# Designing a minibinder for an Alteromonadales carrier domain

A serine at the start of a helix, flanked by an aspartate and a phenylalanine, is the landmark of this site on the target, a carrier domain-containing protein from Alteromonadales. The binder is a helical miniprotein of 72 residues. All structures and binding effects described here come from computation rather than experiment.

Target sequence: MINEELLQGFFCDFLIARGISISKKNINHFNFTGSGSIDSFEILSMIMELEMLTNIHLSPDELMDENNATVGGLIETLLRKQ

Starting binder sequence: SPERERELRKLERELAGHIAPKAKAEPRLAEIRGLKGDGDPVIREAEEFVEHYIELVEWLMPMLRRRIAELQ

In silico complex, binder last:
Amino acid sequence: MINEELLQGFFCDFLIARGISISKKNINHFNFTGSGSIDSFEILSMIMELEMLTNIHLSPDELMDENNATVGGLIETLLRKQ
Amino acid sequence: SPERERELRKLERELAGHIAPKAKAEPRLAEIRGLKGDGDPVIREAEEFVEHYIELVEWLMPMLRRRIAELQ
């Protein structure tokens, strides 16, 4: 069972493990493409780990959607697809 | 500017860093597809993992090229 709280926890844990201080209050606004805080290898890791956690496939077209460039937007997409 | 130069070099290193792993993954996928394991879920999972890895890198590399072009 996947819900918003579980997904927010995943992203917080992923970012904290990489030295990025962020709380569940602020996680939805985190931007993967504009922040410069994580690189393309880390984005690749994040997507693959997320897909293993959720069993939901994210196509390149979905990843290119600007709404999905933030954690909040990506969570919304994942919840809609489950 | 020095900041633009640093970002450009960082992006170029990232782009170059994806080349060799992607080049290794493509023949590895062909190797997995040639394995005798009719319906074996472990082999299918390995195939799907490598397929998805290549798909993601094929999305990431053009994105990096575009960002590099924007900074030049």

Each trial is compared with the parent sequence, meaning the best design up to that point. Substitutions are always in the binder.

## Trial 1: H18→L

H18, on binder helix 1, hydrogen-bonds to target S40 and rests against target F41. Carrying H18→L, the binder is predicted to be impaired in binding relative to the parent sequence, which stays as it is. The variant cannot be placed reliably on the target. Leucine has no polar side-chain atoms, so losing the bond to the serine is a likely cause.

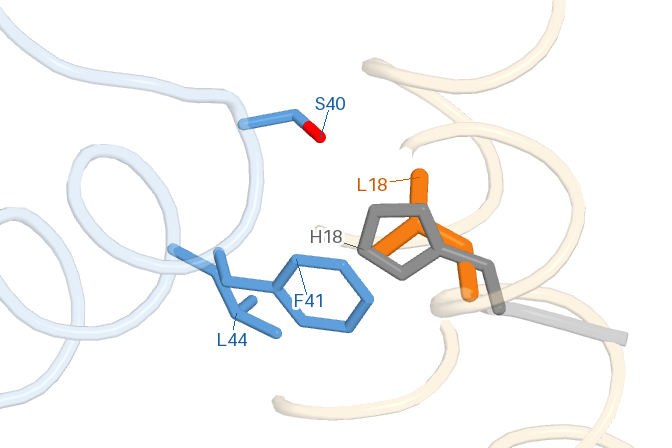
H18→L laid onto the parent's pose, with the old side chain in gray, the new one in orange and target S40, F41 and L44 in blue. In every panel, a dashed line is a polar contact in that particular model; the text goes by what most predictions agree on, which may be fewer bonds.

## Trial 2: L60→A

L60, on binder helix 2, sits against target L44. Incorporating L60→A is expected to reduce affinity sharply, so leucine stays. No dependable model of the complex emerges. Trimming the side chain to a methyl group probably leaves a gap in the hydrophobic packing between the two proteins.

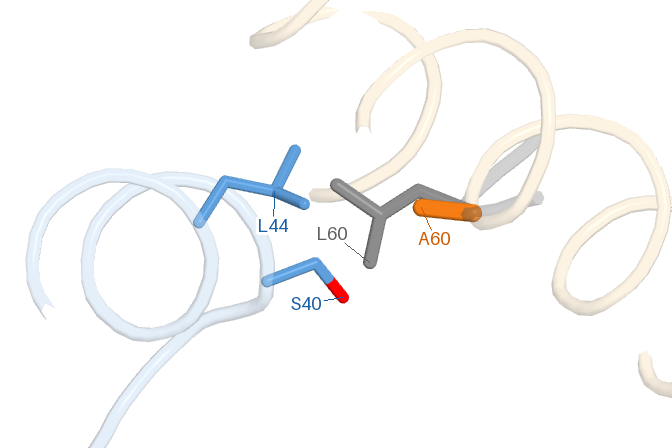
L60→A beside target S40 and L44.

## Trial 3: E14→H

E14, on binder helix 1, hydrogen-bonds to the backbone and side chain of target S40, and lies against target D39 despite their shared negative charge. Binding is evaluated for E14→H, which hurts it in the prediction and is dropped. The variant's position on the target is uncertain. Histidine removes the charge repulsion, but presumably cannot match a carboxylate at accepting hydrogen bonds from the serine.

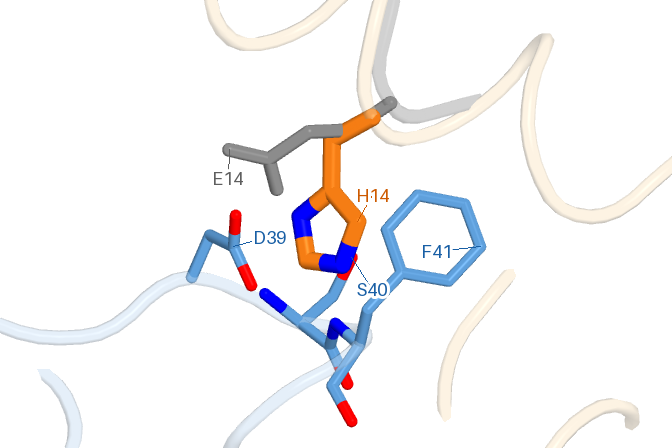
E14→H superimposed on the parent's pose, with target D39, S40 and F41.

## Trial 4: L64→S

L64, on binder helix 2, contacts target S40. It is the L64→S variant that is assessed here, and its computed binding is weaker than that of the parent sequence, so L64 remains. The model settles on no clear arrangement. Although the target partner is polar, a small serine may be unable to reach the surface that leucine covers.

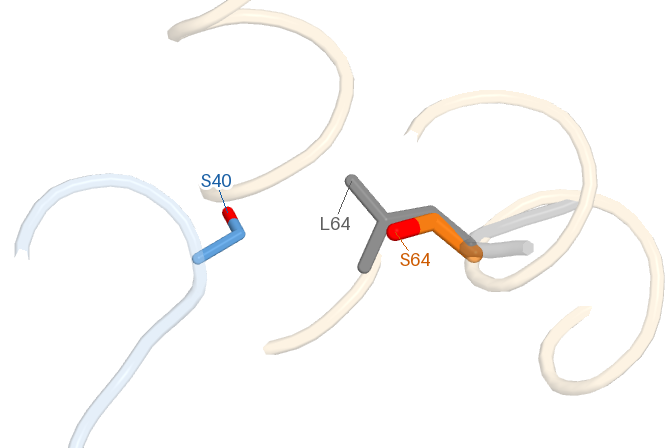
L64→S laid onto the parent's pose, next to target S40.

## Trial 5: E14→R

This substitution reverses the charge of binder E14, the residue that bonds to target S40 and neighbors target D39. Scoring E14→R suggests much poorer predicted binding, and glutamate is retained. There is no trustworthy pose to inspect. Arginine could in principle pair with the aspartate, but its side chain only donates hydrogen bonds, and accepting them from the serine seems to matter more.

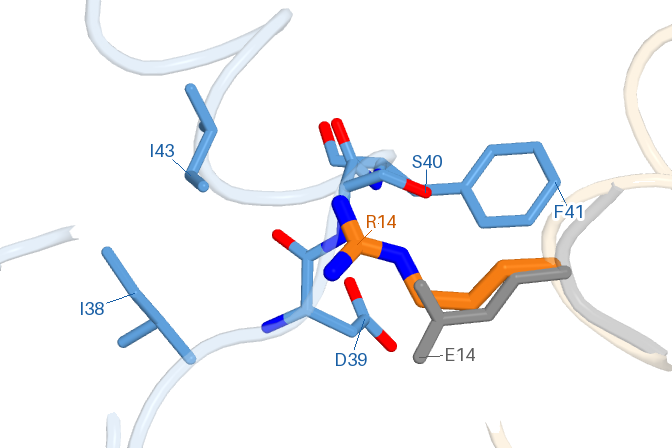
E14→R overlaid on the parent's pose, among target I38, D39, S40, F41 and I43.

## Trial 6: P21→L

P21, on binder helix 1, makes no consistent contact with the target. Carrying P21→L, the binder is improved in modelled binding, and the variant becomes the parent sequence. L21 just grazes target F41, while binder W59 loses contact with target P60 and M64. So light a new contact hardly explains the gain. Removing proline, which lacks the backbone NH for helical hydrogen bonding, may also steady the helix.

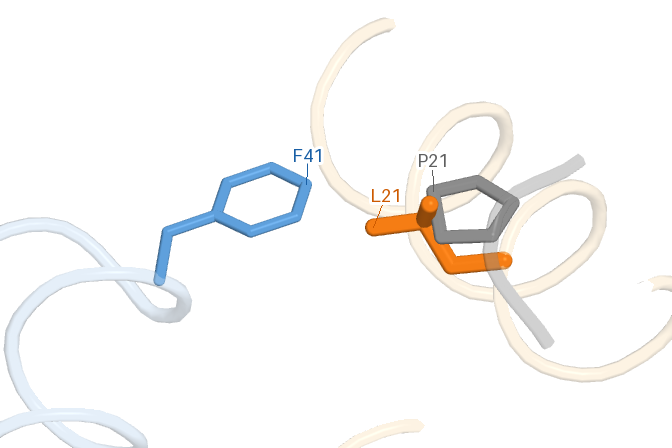
P21→L near target F41.

## Trial 7: Y53→F

Y53, on binder helix 2, lies against target L44 and M48. Incorporating Y53→F is predicted to boost affinity greatly, and the substitution is carried forward. F53 keeps the same partners, while binder L60 gains contact with target I43 and binder L56 loses target M48. The only chemical difference is the hydroxyl, which is probably costly to strip of water against such a nonpolar surface.

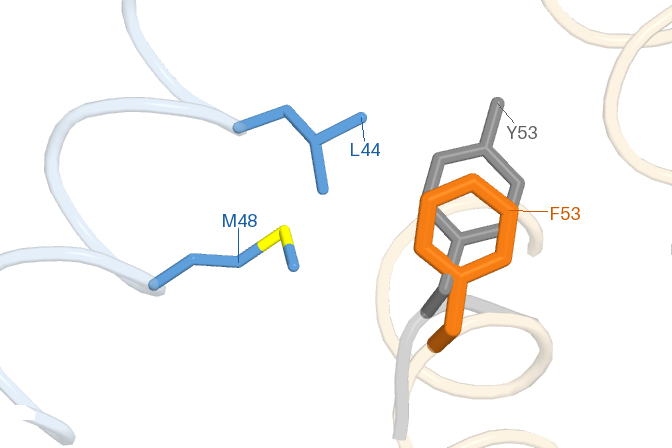
Y53→F with target L44 and M48.

## Trial 8: H18→Q

Binder H18 now touches both target S40 and F41, and still hydrogen-bonds to the serine. Binding is evaluated for H18→Q, which is computed to hurt it badly, so the parent sequence stands. The variant has no well-defined bound position. Glutamine can form hydrogen bonds, but in this sequence its flexible chain may replace the packing of a rigid ring poorly.

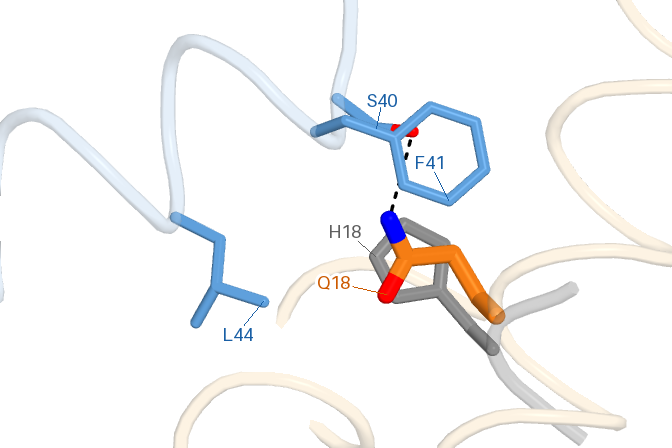
H18→Q beside target S40, F41 and L44.

## Trial 9: A20→Q

A20, on binder helix 1, has no regular partner on the target. The A20→Q variant's predicted binding is on par with that of the parent sequence, and alanine is kept. Q20 finds no partner either, which fits the neutral result. Binder W59 gains a hydrogen bond to the backbone of target L63, without evident benefit.

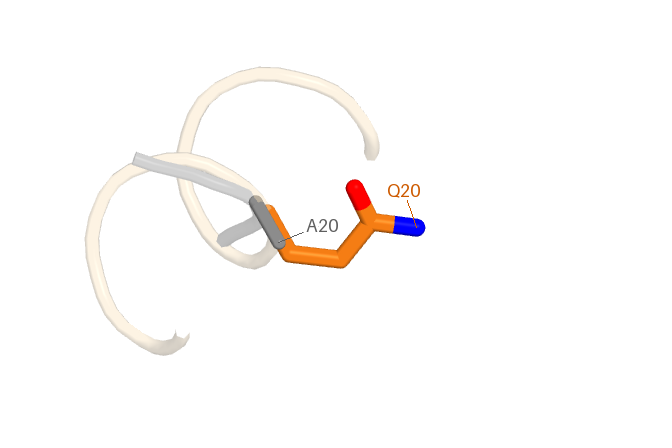
A20→Q, with no target residue close enough to draw.

## Trial 10: K10→Y, L60→Y and M63→A

K10, on binder helix 1, brushes target D39. On helix 2, L60 now contacts target S40, I43 and L44, and M63 meets target T33. Scoring K10→Y, L60→Y and M63→A together suggests far poorer modelled binding, and none is adopted. The complex is too uncertain to show new contacts. Tyrosine may crowd the space that L60 fills, and alanine may fall short of target T33, but no single substitution can be blamed.

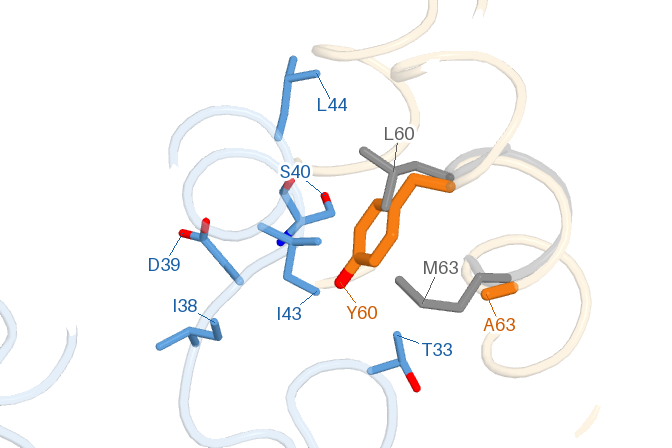
L60→Y and M63→A laid onto the parent's pose, with target T33, I38, D39, S40, I43 and L44.

## Trial 11: E45→A

E45, on binder helix 2, has no lasting contact with the target. Carrying E45→A, the binder is predicted to be severely impaired in binding, so glutamate stays. A45 also remains off the target, and binder L56 regains target M48. The contacts do not explain the loss. An effect on the binder's own fold or charge is possible.

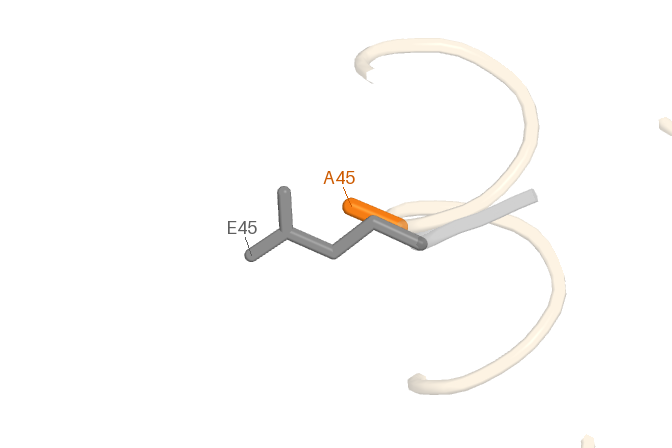
E45→A, with no target residue within drawing distance.

## Trial 12: L21→A

In the current parent sequence, binder L21 rests on target F41. Incorporating L21→A is expected to reduce affinity, and leucine is retained. A21 no longer holds any target contact, although binder L56 picks up target M48. Since alanine suits a helix well, leucine's value probably goes beyond replacing proline and includes its reach to the aromatic ring.

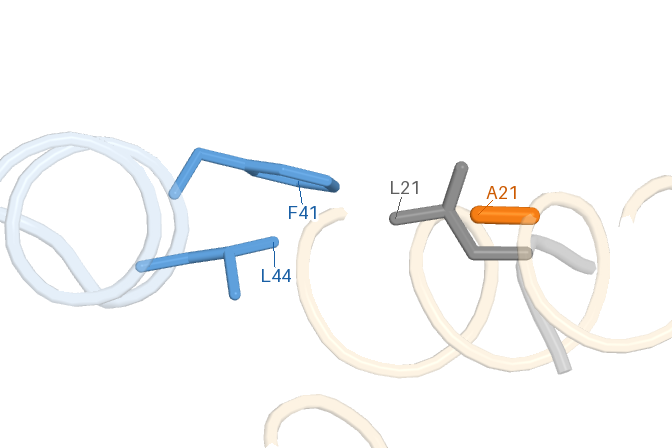
L21→A with target F41 and L44.

## Trial 13: E7→A, H18→Q and P62→E

Binder E7, on helix 1, and P62, on helix 2, have no stable target contacts, while H18 bonds to target S40 and touches both it and F41. Binding is evaluated for E7→A, H18→Q and P62→E, which together help it in the prediction. All three enter the parent sequence.

A7 stays clear of the target, and Q18 keeps the hydrogen bond to target S40 and the contact with F41. Binder E62 and W59 both gain contact with target M64, while binder E14 loses a contact with target F41. H18→Q alone was strongly unfavorable in trial 8, so its effect appears to depend on context. Removing the proline may let helix 2 settle against the target, but this trial isolates none of the three substitutions.

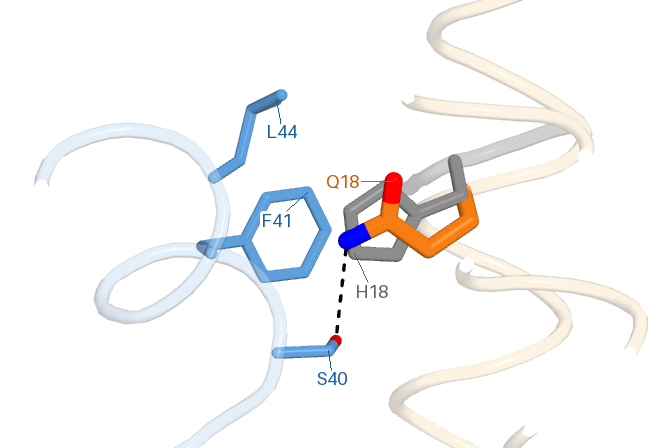
H18→Q in the trial 13 variant, with target S40, F41 and L44.

## Trial 14: F53→W

Binder F53 is seated against target L44 and M48. It is the F53→W variant that is assessed here, and its computed binding is much weaker than that of the parent sequence, which keeps phenylalanine. W53 touches the same residues, but binder R67 loses its hydrogen bond to the backbone of target T33. The larger ring may shift helix 2 enough to disturb that distant contact.

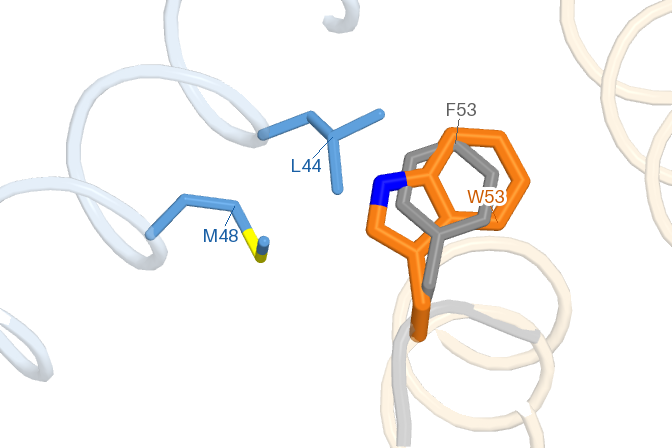
F53→W beside target L44 and M48.

## Trial 15: H52→M

H52, on binder helix 2, hydrogen-bonds to target E51 and lies against both it and target H57. Scoring H52→M suggests far poorer predicted binding, so histidine remains. The variant cannot be positioned with any certainty. Methionine has no side-chain donor to offer the glutamate, which probably makes it a poor match for this polar edge of the site.

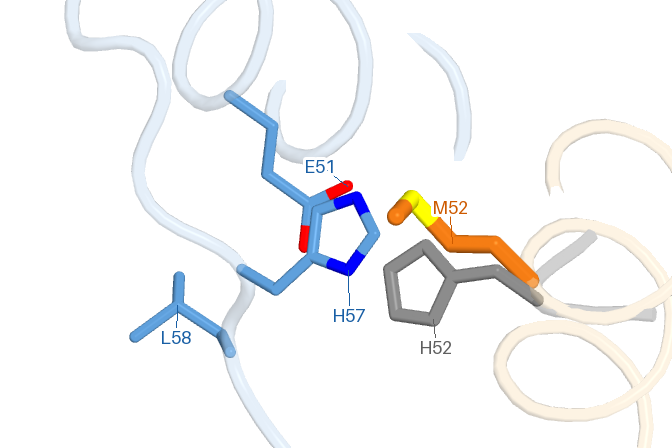
H52→M superimposed on the parent's pose, with target E51, H57 and L58.

## Trial 16: E14→D

Binder E14 contacts target D39 and bonds to the backbone and side chain of target S40. Carrying E14→D, the binder is essentially unchanged in predicted binding, and the parent sequence keeps glutamate. D14 preserves those hydrogen bonds and leans on target S40 instead of D39. Binder Q18 adds packing against target S40, and binder R66 against target M64. Together with the histidine and arginine results, this suggests that the carboxylate matters more than side-chain length.

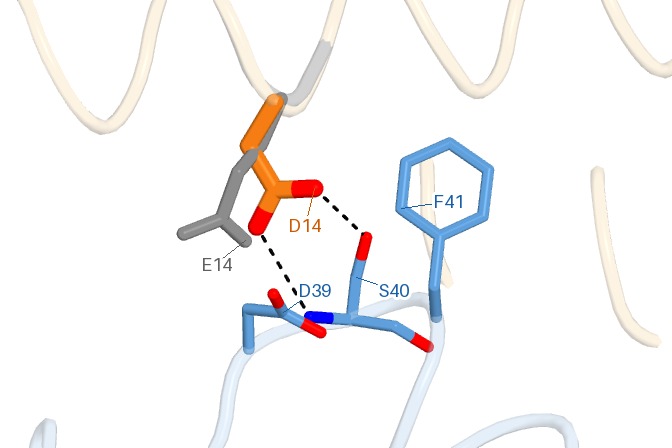
E14→D with target D39, S40 and F41.

## The final design and what the target wants

The best design is the trial 13 variant, which carries E7→A, H18→Q, P21→L, Y53→F and P62→E. It is predicted to bind far better than the starting design, and its interface is modelled with confidence.

Final binder sequence: SPERERALRKLERELAGQIALKAKAEPRLAEIRGLKGDGDPVIREAEEFVEHFIELVEWLMEMLRRRIAELQ

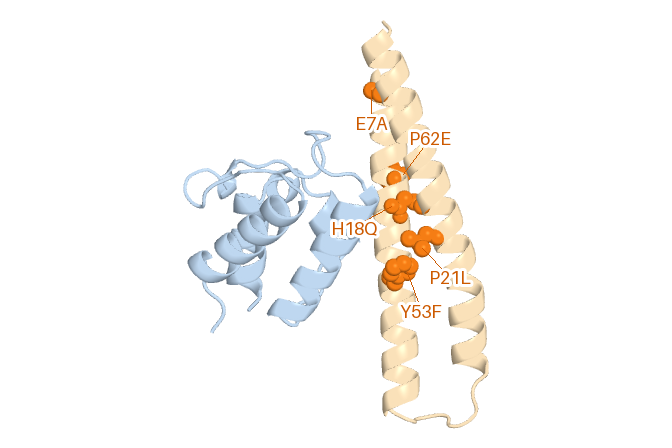
The whole final complex, with the target in pale blue, the binder in pale orange and side chains that differ from the start as orange spheres.

Around target S40, the predictions favor a carboxylate at binder position 14, even with target D39 close by, and a hydrogen-bonding residue at 18. Histidine serves there, while glutamine is favored only alongside E7→A and P62→E. Leucine is preferred at 21, to reach target F41, and at 64, to cover the serine.

Along the hydrophobic surface of target I43, L44, I47 and M48, the predictions favor nonpolar side chains of matching size, notably phenylalanine at binder position 53 and leucine at 60. Binder F49, L56 and W59 complete this face, though no trial varies them. At the edges, binder H52 supplies a polar partner for target E51, binder E62 meets target M64, and binder M63 and R67 engage target T33.

The predictions argue against histidine or arginine at binder position 14, nonpolar replacements at 18 or 52, a hydroxyl or larger ring at 53, and small side chains at 21, 60 or 64. Prolines within the binding helices may also be worth avoiding. Finally, they favor keeping binder E45, which shows that a residue without a steady target contact is not always free to change.